# Shaping a nanobody against an Mrr domain protein

The target is a type IV restriction endonuclease Mrr domain-containing protein from unclassified Thermoplasmatales, possibly just one domain of it.

Target sequence: MYPFYQESELINPVSEYFKDKGYKVRYEIRIGFCRADIVAFKDEKTTAVELKLRDWKKAIVQAKNYQLGTNYVYIAIPLSRVYNFLRKAEHYIKNEGIGLLIINEKTLKVNKYINAKHSKKQIGNISFDAVNKKMFKPSKYKFL

Starting nanobody: EVQLVESGGGLVQAGGSLRLSCVASGIITSFNFLAWYRQPPGNERDWVATILRDHLSYADSVKGRFTVSRDNAKNTLYLQMNSLEPEDTATYYCWDVENDIWGQGTLVTVSS

The predicted pose of the binder on its target:
């Protein structure tokens, strides 16, 4: 099916994007008030990703919350949604230092469209080892 | 198969201007989501400018100096670069985001 119907369908393409770049990933990680869909770890660098099909305003609120606990935050959206997202949200995410990943529904390739900036409002940094010991087993296809 | 070919790069003095072209060839299903990126020597590719339908956006470092445009009749994307600075030295790439096709790049060198 060409368009994605559920946000869970974005997990594998985004996970593979980070793994291909040498990151380790964890899923459904609590940061502040919310759970980030994906957190990617490479060395001491941490990147949280919010997967979104709809509701760009909620995505920004959640992404701003993740900036408290990770170095970088991205929103990942399907290519089919990017026009409306950018028209409405580009200014907001750039001002907040939030990046954007685009997922091509046909090829499943992920491309970085807007670079995230290093968070200036971190109050901590999620570590791979500490998160791994504290997290519930995810029901996802892949746990690394 | 679609190919993108950049041209118009070269050596220019600081304060000068160049216009880059990116010509698409082959069967094009869309030409709506196009971007310019640049790769300074020894660095990663950085975003420069985008045309997405009627939405234009620019990196802060080039706003007011660079202008992106498109000629659909010629299947050509342009980047007009004015007031060039040595920091603009890079290989410039065009990217058809929807089809995920990159050009080979064209080198721009800005001398001080």
């Amino acid at each position: 099916m060409y368009p994605f119907y559920q946000e869970s369908e974005l997990i594998n393409p985004v996970s593979e994007y980070f793994k291909d770049k040498g990151y380790k990933v964890r899923y459904e990680i609590r940061i502040g008030f919310c759970r980030a869909d994906i957190v990617a770890f490479k060395d001491e660098k941490t990147t949280a990703v919010e997967l979104k099909l709809r509701d760009w305003k909620k995505a920004i609120v959640q992404a701003k919350n993740y900036q408290l606990g990770t170095n970088y935050v991205y929103i990942a959206i399907p290519l089919s949604r990017v026009y409306n997202f950018l028209r409405k949200a580009e200014h907001y995410i750039k001002n907040e230092g939030i990046g954007l990943l685009i997922i091509n529904e046909k090829t499943l390739k992920v491309n970085k469209y807007i670079n995230a900036k290093h968070s200036k409002k971190q109050i901590g940094n999620i570590s791979f080892d500490a998160v791994n010991k504290k997290m519930f087993k995810p029901s996802k296809y892949k746990f690394l | 198969e679609v190919q993108l070919v950049e041209s118009g790069g070269g050596l220019v003095q600081a304060g000068g201007s160049l216009r880059l072209s990116c010509v698409a060839s082959g069967i094009i299903t869309s030409f709506n989501f196009l971007a310019w990126y640049r790769q300074p020597p020894g660095n990663e590719r950085d975003w420069v400018a985008t045309i997405l339908r009627d939405h234009l956006s620019y990196a802060d470092s080039v706003k007011g100096r660079f202008t992106v445009s498109r000629d659909n009749a010629k299947n050509t994307l342009y980047l007009q670069m004015n007031s060039l600075e040595p920091e603009d030295t890079a290989t410039y790439y065009c990217w058809d985001v929807e089809n995920d096709i990159w050009g080979q790049g064209t080198l721009v060198t800005v001398s001080s």

The site combines a helical face of the target (Val82, Tyr83, Leu86, Arg87, Glu90, Lys94), strands (Ile102, Asn104, Lys109 to Ile114) and the loop residue Leu79. The nanobody begins with CDR2 against the helical face and CDR3 by the strands. Numbering is sequential along each chain and follows no antibody scheme.

Every structure and outcome here is computed; nothing was measured.

## CDR2 and the helical face

The first variant is H55Y, at a binder histidine that touches target Leu86 and hydrogen-bonds to Glu90. It ranks higher than the start and becomes the reference, the design that later variants are built on and compared with. Tyr55 keeps both partners, reaches Arg87 and bonds to the Leu86 backbone, so the larger ring probably covers the helix better.

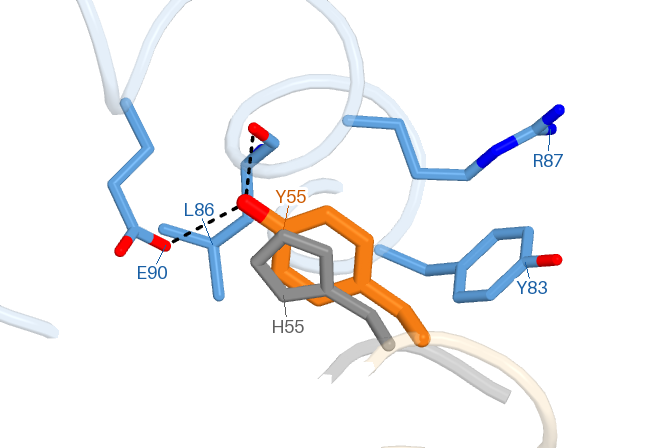
H55Y beside target Tyr83, Leu86, Arg87 and Glu90, with the old side chain gray, the new one orange and target residues blue. Here and below, any dashes link polar atoms that lie close in one sampled model; the text counts only contacts that most of the models share.

Next come S30N, L52I, S57N and V97I. Binder Leu52 rests on target Val82 and Tyr83, Ser57 bonds to Glu90, and Ser30 and Val97 have no steady partner. The set is expected to enhance affinity and is carried forward.

In a shifted pose, Ile52 adds target Leu86, Ile102 and Tyr113, Asn57 bonds to Lys94 and the Tyr113 backbone, and Ile97 meets Asn104 and Asn111. Asn30 stays unengaged. Framework residues Tyr37 and Trp47 now bond to target Asn111 and the Lys112 backbone, respectively. A closer fit to the strands may explain the gain, but no single mutation can take credit.

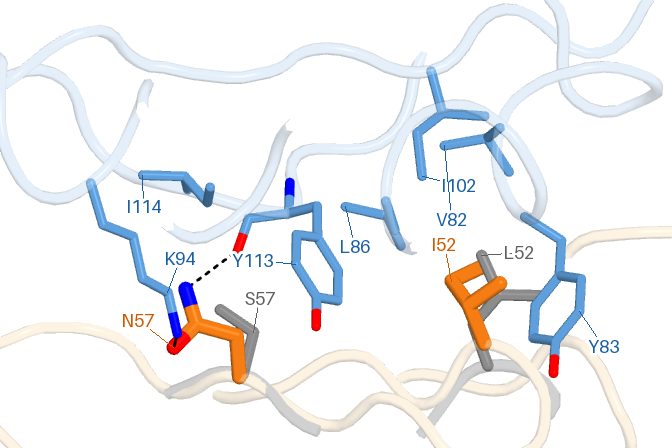
L52I and S57N near target Leu86, Lys94, Ile102 and Tyr113, with the old binder laid onto the new pose.

R53Y replaces a binder arginine lying against target Tyr83. The variant ranks lower. Tyr53 still touches that ring, but binder Ile52 no longer does, suggesting that the new aromatic disturbs its neighbor's fit.

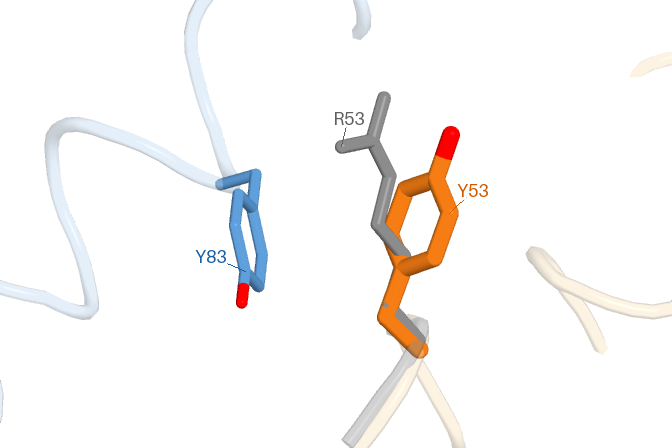
R53Y next to target Tyr83.

## Along the target's strands

One variant combines N57L, W95N, I97T and D100W. Binder Asn57 bonds to target Lys94 and Tyr113, while Trp95, Ile97 and Asp100 together cover Asn104, Thr107, Lys109 and Asn111. These mutations are predicted to destabilize the complex greatly. CDR3 finds additional contacts, but Leu57 moves to target Glu90 and Ile114 without asparagine's hydrogen bonds, and the framework bonds to Asn111 and Lys112 vanish. Those polar losses may outweigh the new packing.

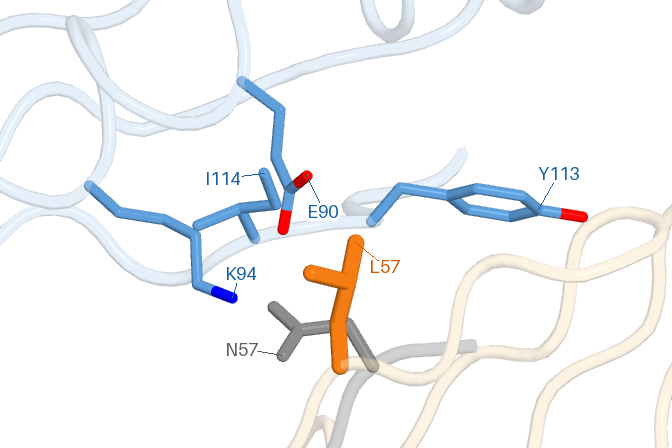
N57L among target Glu90, Lys94, Tyr113 and Ile114.

Binder Thr50 hydrogen-bonds to target Asn111 and the Lys112 backbone while leaning on Tyr113. With T50I, the design ranks far lower. Isoleucine keeps only Tyr113, and binder Trp47 loses Lys112 and Tyr113. This stretch of strand appears to need a polar partner.

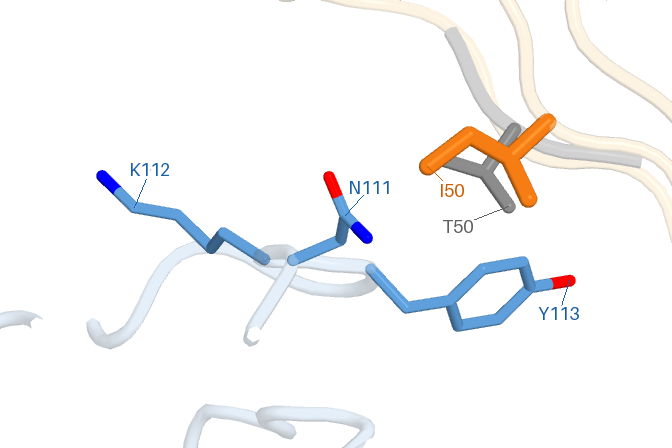
T50I beside target Asn111, Lys112 and Tyr113.

## Around target Tyr83 and Leu86

I52F, R53G, Y55H and N57S alter the CDR2 residues that span the helical face and target Tyr113. Together they are expected to reduce affinity. The pose shifts: Phe52 touches only Tyr83, Gly53 has no lasting contact, and His55 and Ser57 bond to Glu90 as they did at the start. Phenylalanine may be too bulky for isoleucine's hydrophobic seat, though its effect is not isolated.

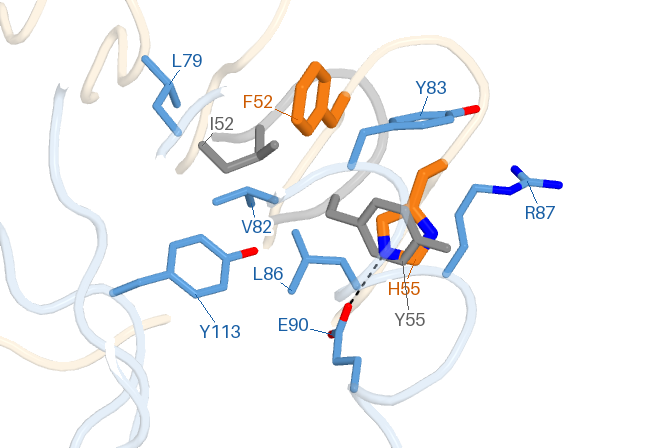
I52F and Y55H with target Val82, Tyr83, Leu86, Glu90 and Tyr113.

Another variant carries F33H, R53S, Y55W and L56R. Binder Phe33 touches target Leu79, Arg53 and Tyr55 lie on the helix, and Leu56 bonds through its backbone to Tyr113. It ranks far lower. The nanobody cannot be placed reliably, so contacts offer no explanation.

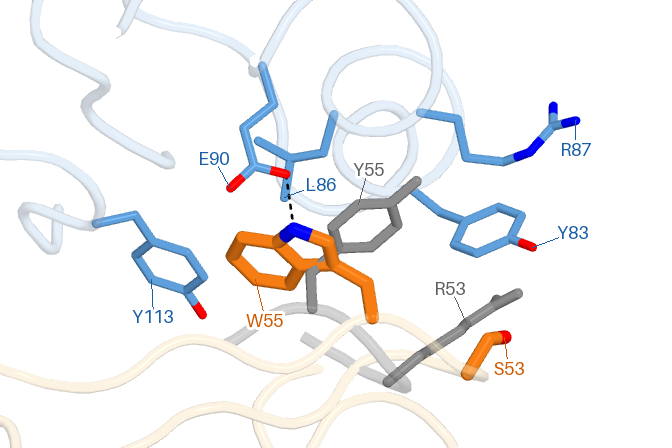
Y55W and R53S with target Tyr83, Leu86, Arg87, Glu90 and Tyr113.

Y55H alone restores histidine where binder Tyr55 covers target Tyr83, Leu86, Arg87 and Glu90. A large drop in affinity is expected. His55 bonds to Glu90 and Tyr113 but misses Arg87, and the framework bonds to Asn111 and Lys112 disappear. Reach along the helix seems to matter more than histidine's hydrogen bonds.

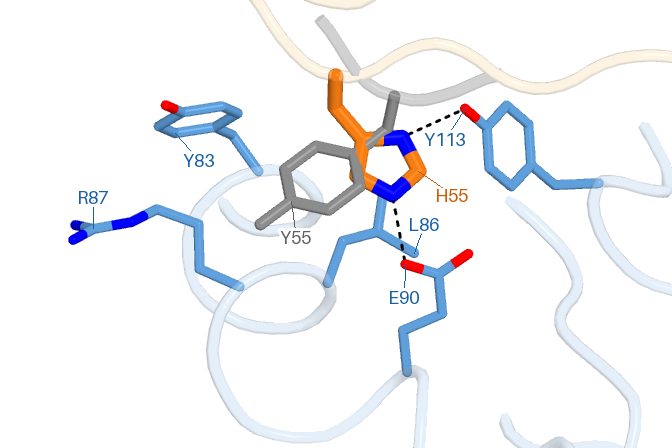
Y55H against target Tyr83, Leu86, Arg87, Glu90 and Tyr113.

## CDR1 and the CDR2 turn

F31L changes a CDR1 phenylalanine with no steady target contact. The mutation is predicted to stabilize the complex and joins the reference. Leu31 makes no steady contact either, and binder Glu98 stops touching target Leu79. The contacts do not explain the gain; an effect on loop shape is one possibility.

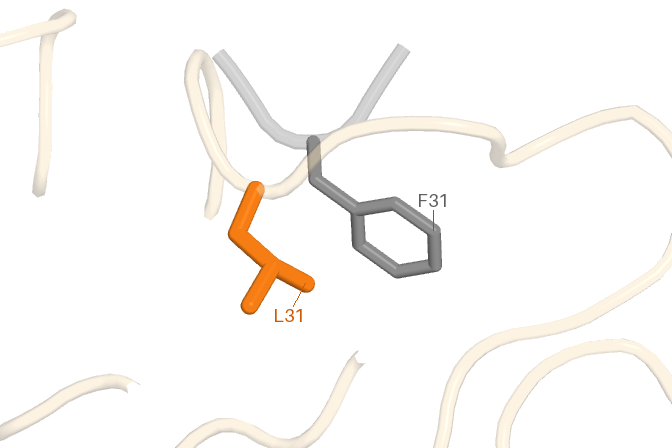
F31L, with no target residue close enough to draw.

R53P puts proline in place of the binder arginine resting on target Tyr83. This variant ranks far lower. Pro53 only grazes Tyr83, binder Ile52 loses target Ile102, and binder Ile97 loses Leu79. Proline's constrained backbone may distort the turn.

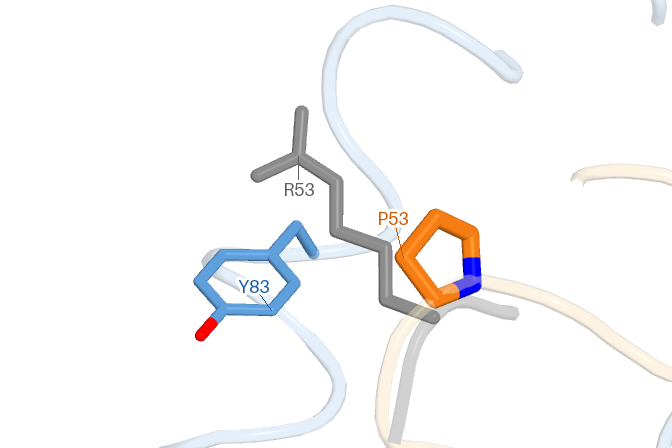
R53P near target Tyr83.

I52L reverts the binder residue nestled among target Val82, Tyr83, Leu86, Ile102 and Tyr113. It is expected to reduce affinity sharply. Leu52 gives up Tyr83 and Leu86, while binder Asp54 and Tyr55 lose Tyr83 and Arg87, respectively. Leucine and isoleucine are the same size, so the position of the branch probably sets the fit.

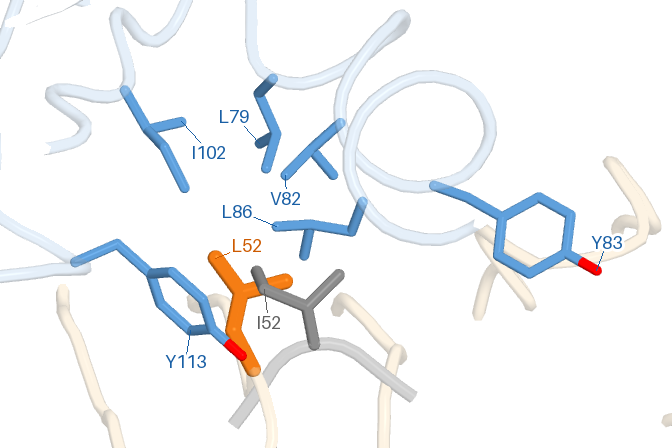
I52L among target Val82, Tyr83, Leu86, Ile102 and Tyr113.

R53G, Y55F, L56I and I97V arrive together. Binder Arg53 and Tyr55 lie on the helix, Tyr55 and Leu56 meet target Tyr113, and Ile97 contacts Leu79, Asn104 and Asn111. The combination ranks far lower. Ile56 keeps its backbone bond, but Phe55 loses Glu90 and Tyr113, Val97 loses Leu79, and neither Gly53 nor Asp54 holds Tyr83. Trimming several side chains likely loosens the interface.

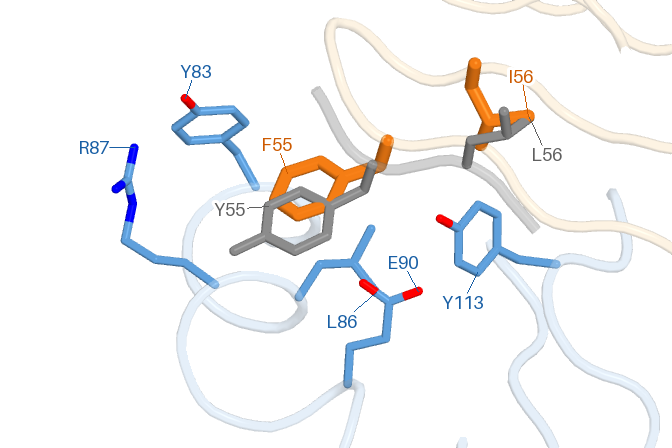
Y55F and L56I beside target Tyr83, Leu86, Arg87, Glu90 and Tyr113.

Y55H returns on the Leu31 reference, where binder Tyr55 touches both the helix and target Tyr113. It is predicted to destabilize the complex strongly. His55 retains Tyr83 and Leu86 and bonds to Glu90, but lacks Arg87 and Tyr113, again pointing to tyrosine's longer reach.

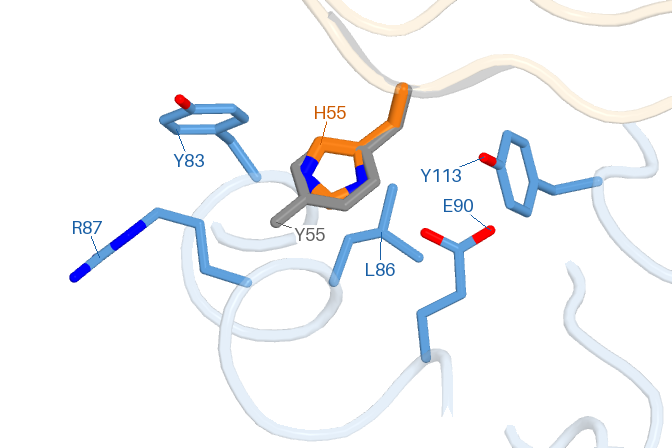
Y55H with target Tyr83, Leu86, Arg87, Glu90 and Tyr113.

D54G removes a binder side chain that touches and hydrogen-bonds to target Tyr83. The result ranks far lower. Gly54 has no steady partner, binder Ile52 loses Tyr83, and Tyr55 slips off target Glu90. Aspartate may anchor the whole turn, which glycine would leave more flexible.

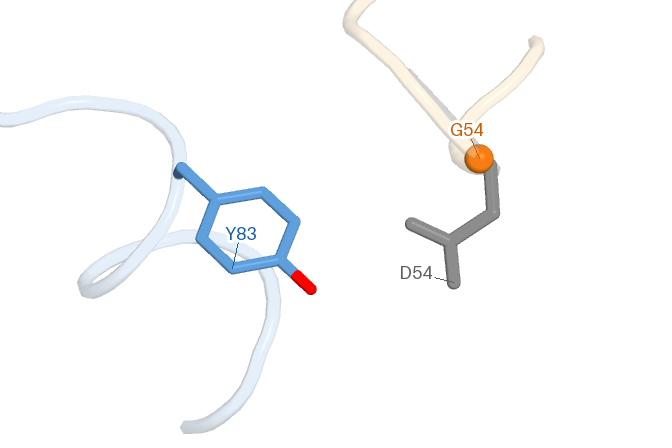
D54G beside target Tyr83.

## From target Leu79 to Tyr113

F33Y adds a hydroxyl to the binder ring touching target Leu79. The ranking is essentially unchanged, and the reference keeps Phe33. Tyr33 makes the same contact, and its hydroxyl apparently finds no partner on the target.

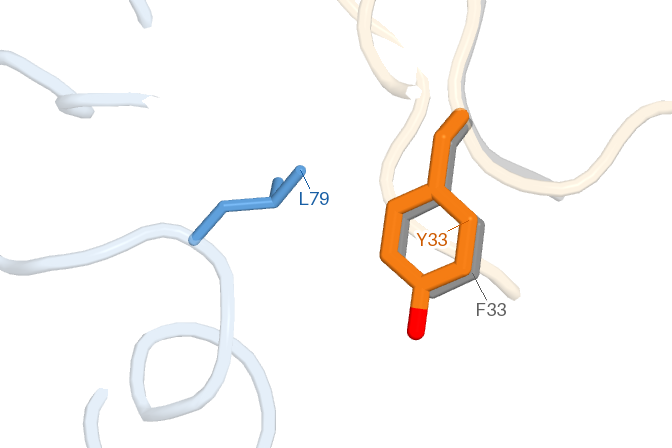
F33Y next to target Leu79.

F33H, T50K, I52F and I97A change the binder's contacts with target Leu79, the strand at Asn111 and the hydrophobic patch around Ile102. They are expected to reduce affinity greatly. No trustworthy pose emerges, so the loss cannot be traced to a particular mutation.

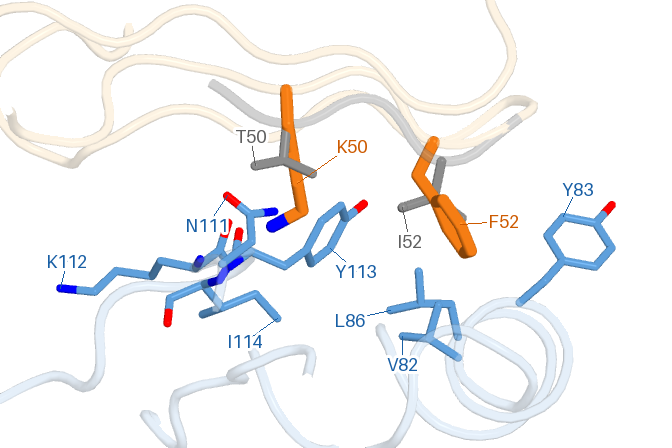
I52F and T50K near target Val82, Leu86, Asn111 and Tyr113, with the variant laid onto the earlier design's pose.

T50S takes a methyl group from the binder threonine that bonds to target Asn111 and Lys112. It ranks far lower. Despite keeping a hydroxyl, Ser50 loses both bonds and only touches Tyr113; binder Trp47 also loses Ile114, and Ile52 loses Tyr83. Read alongside T50I, this suggests that threonine's hydroxyl makes the bonds while its methyl holds it in position.

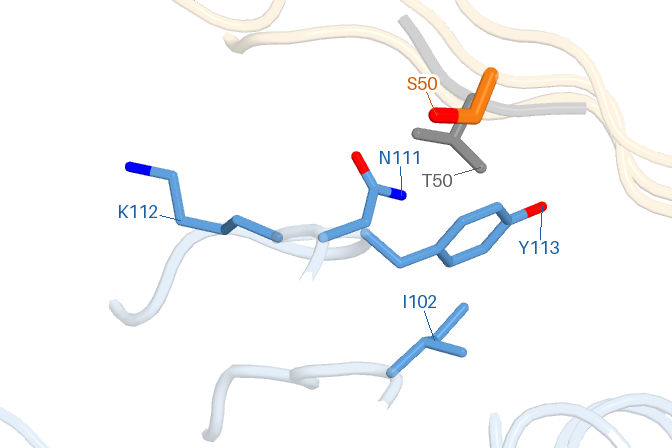
T50S with target Ile102, Asn111, Lys112 and Tyr113.

## The whole interface

The best design carries S30N, F31L, L52I, H55Y, S57N and V97I. It ranks far higher than the start, and its interface is predicted with confidence.

Final nanobody: EVQLVESGGGLVQAGGSLRLSCVASGIITNLNFLAWYRQPPGNERDWVATIIRDYLNYADSVKGRFTVSRDNAKNTLYLQMNSLEPEDTATYYCWDIENDIWGQGTLVTVSS

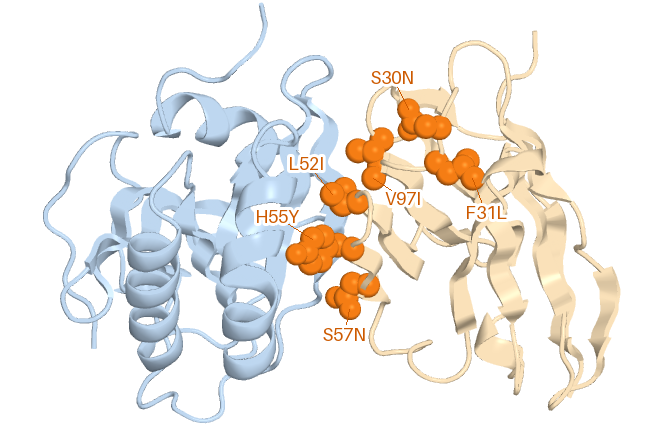
The final complex, with the target pale blue, the binder pale orange and side chains that differ from the start as orange spheres.

The predictions favor a binder whose CDR2 bridges the target's helix and strands. Single mutations make the clearest case for Thr50, small and polar against Asn111 and Lys112; Ile52, branched to fit the hydrophobic patch; Asp54, hydrogen-bonded to Tyr83; and Tyr55, a long aromatic across the helix. Binder Arg53 is preferred over tyrosine or proline beside target Tyr83.

A polar Asn57 and a hydrophobic Ile97 also appear to suit the binder, though only combined mutations support them. Position 33 accepts phenylalanine or tyrosine, and leucine is favored over phenylalanine at 31 without a steady contact. The predictions argue against histidine at 55, leucine at 52, serine or isoleucine at 50, glycine or proline in the CDR2 turn, and changes that pull framework Tyr37 and Trp47 off the target's strand.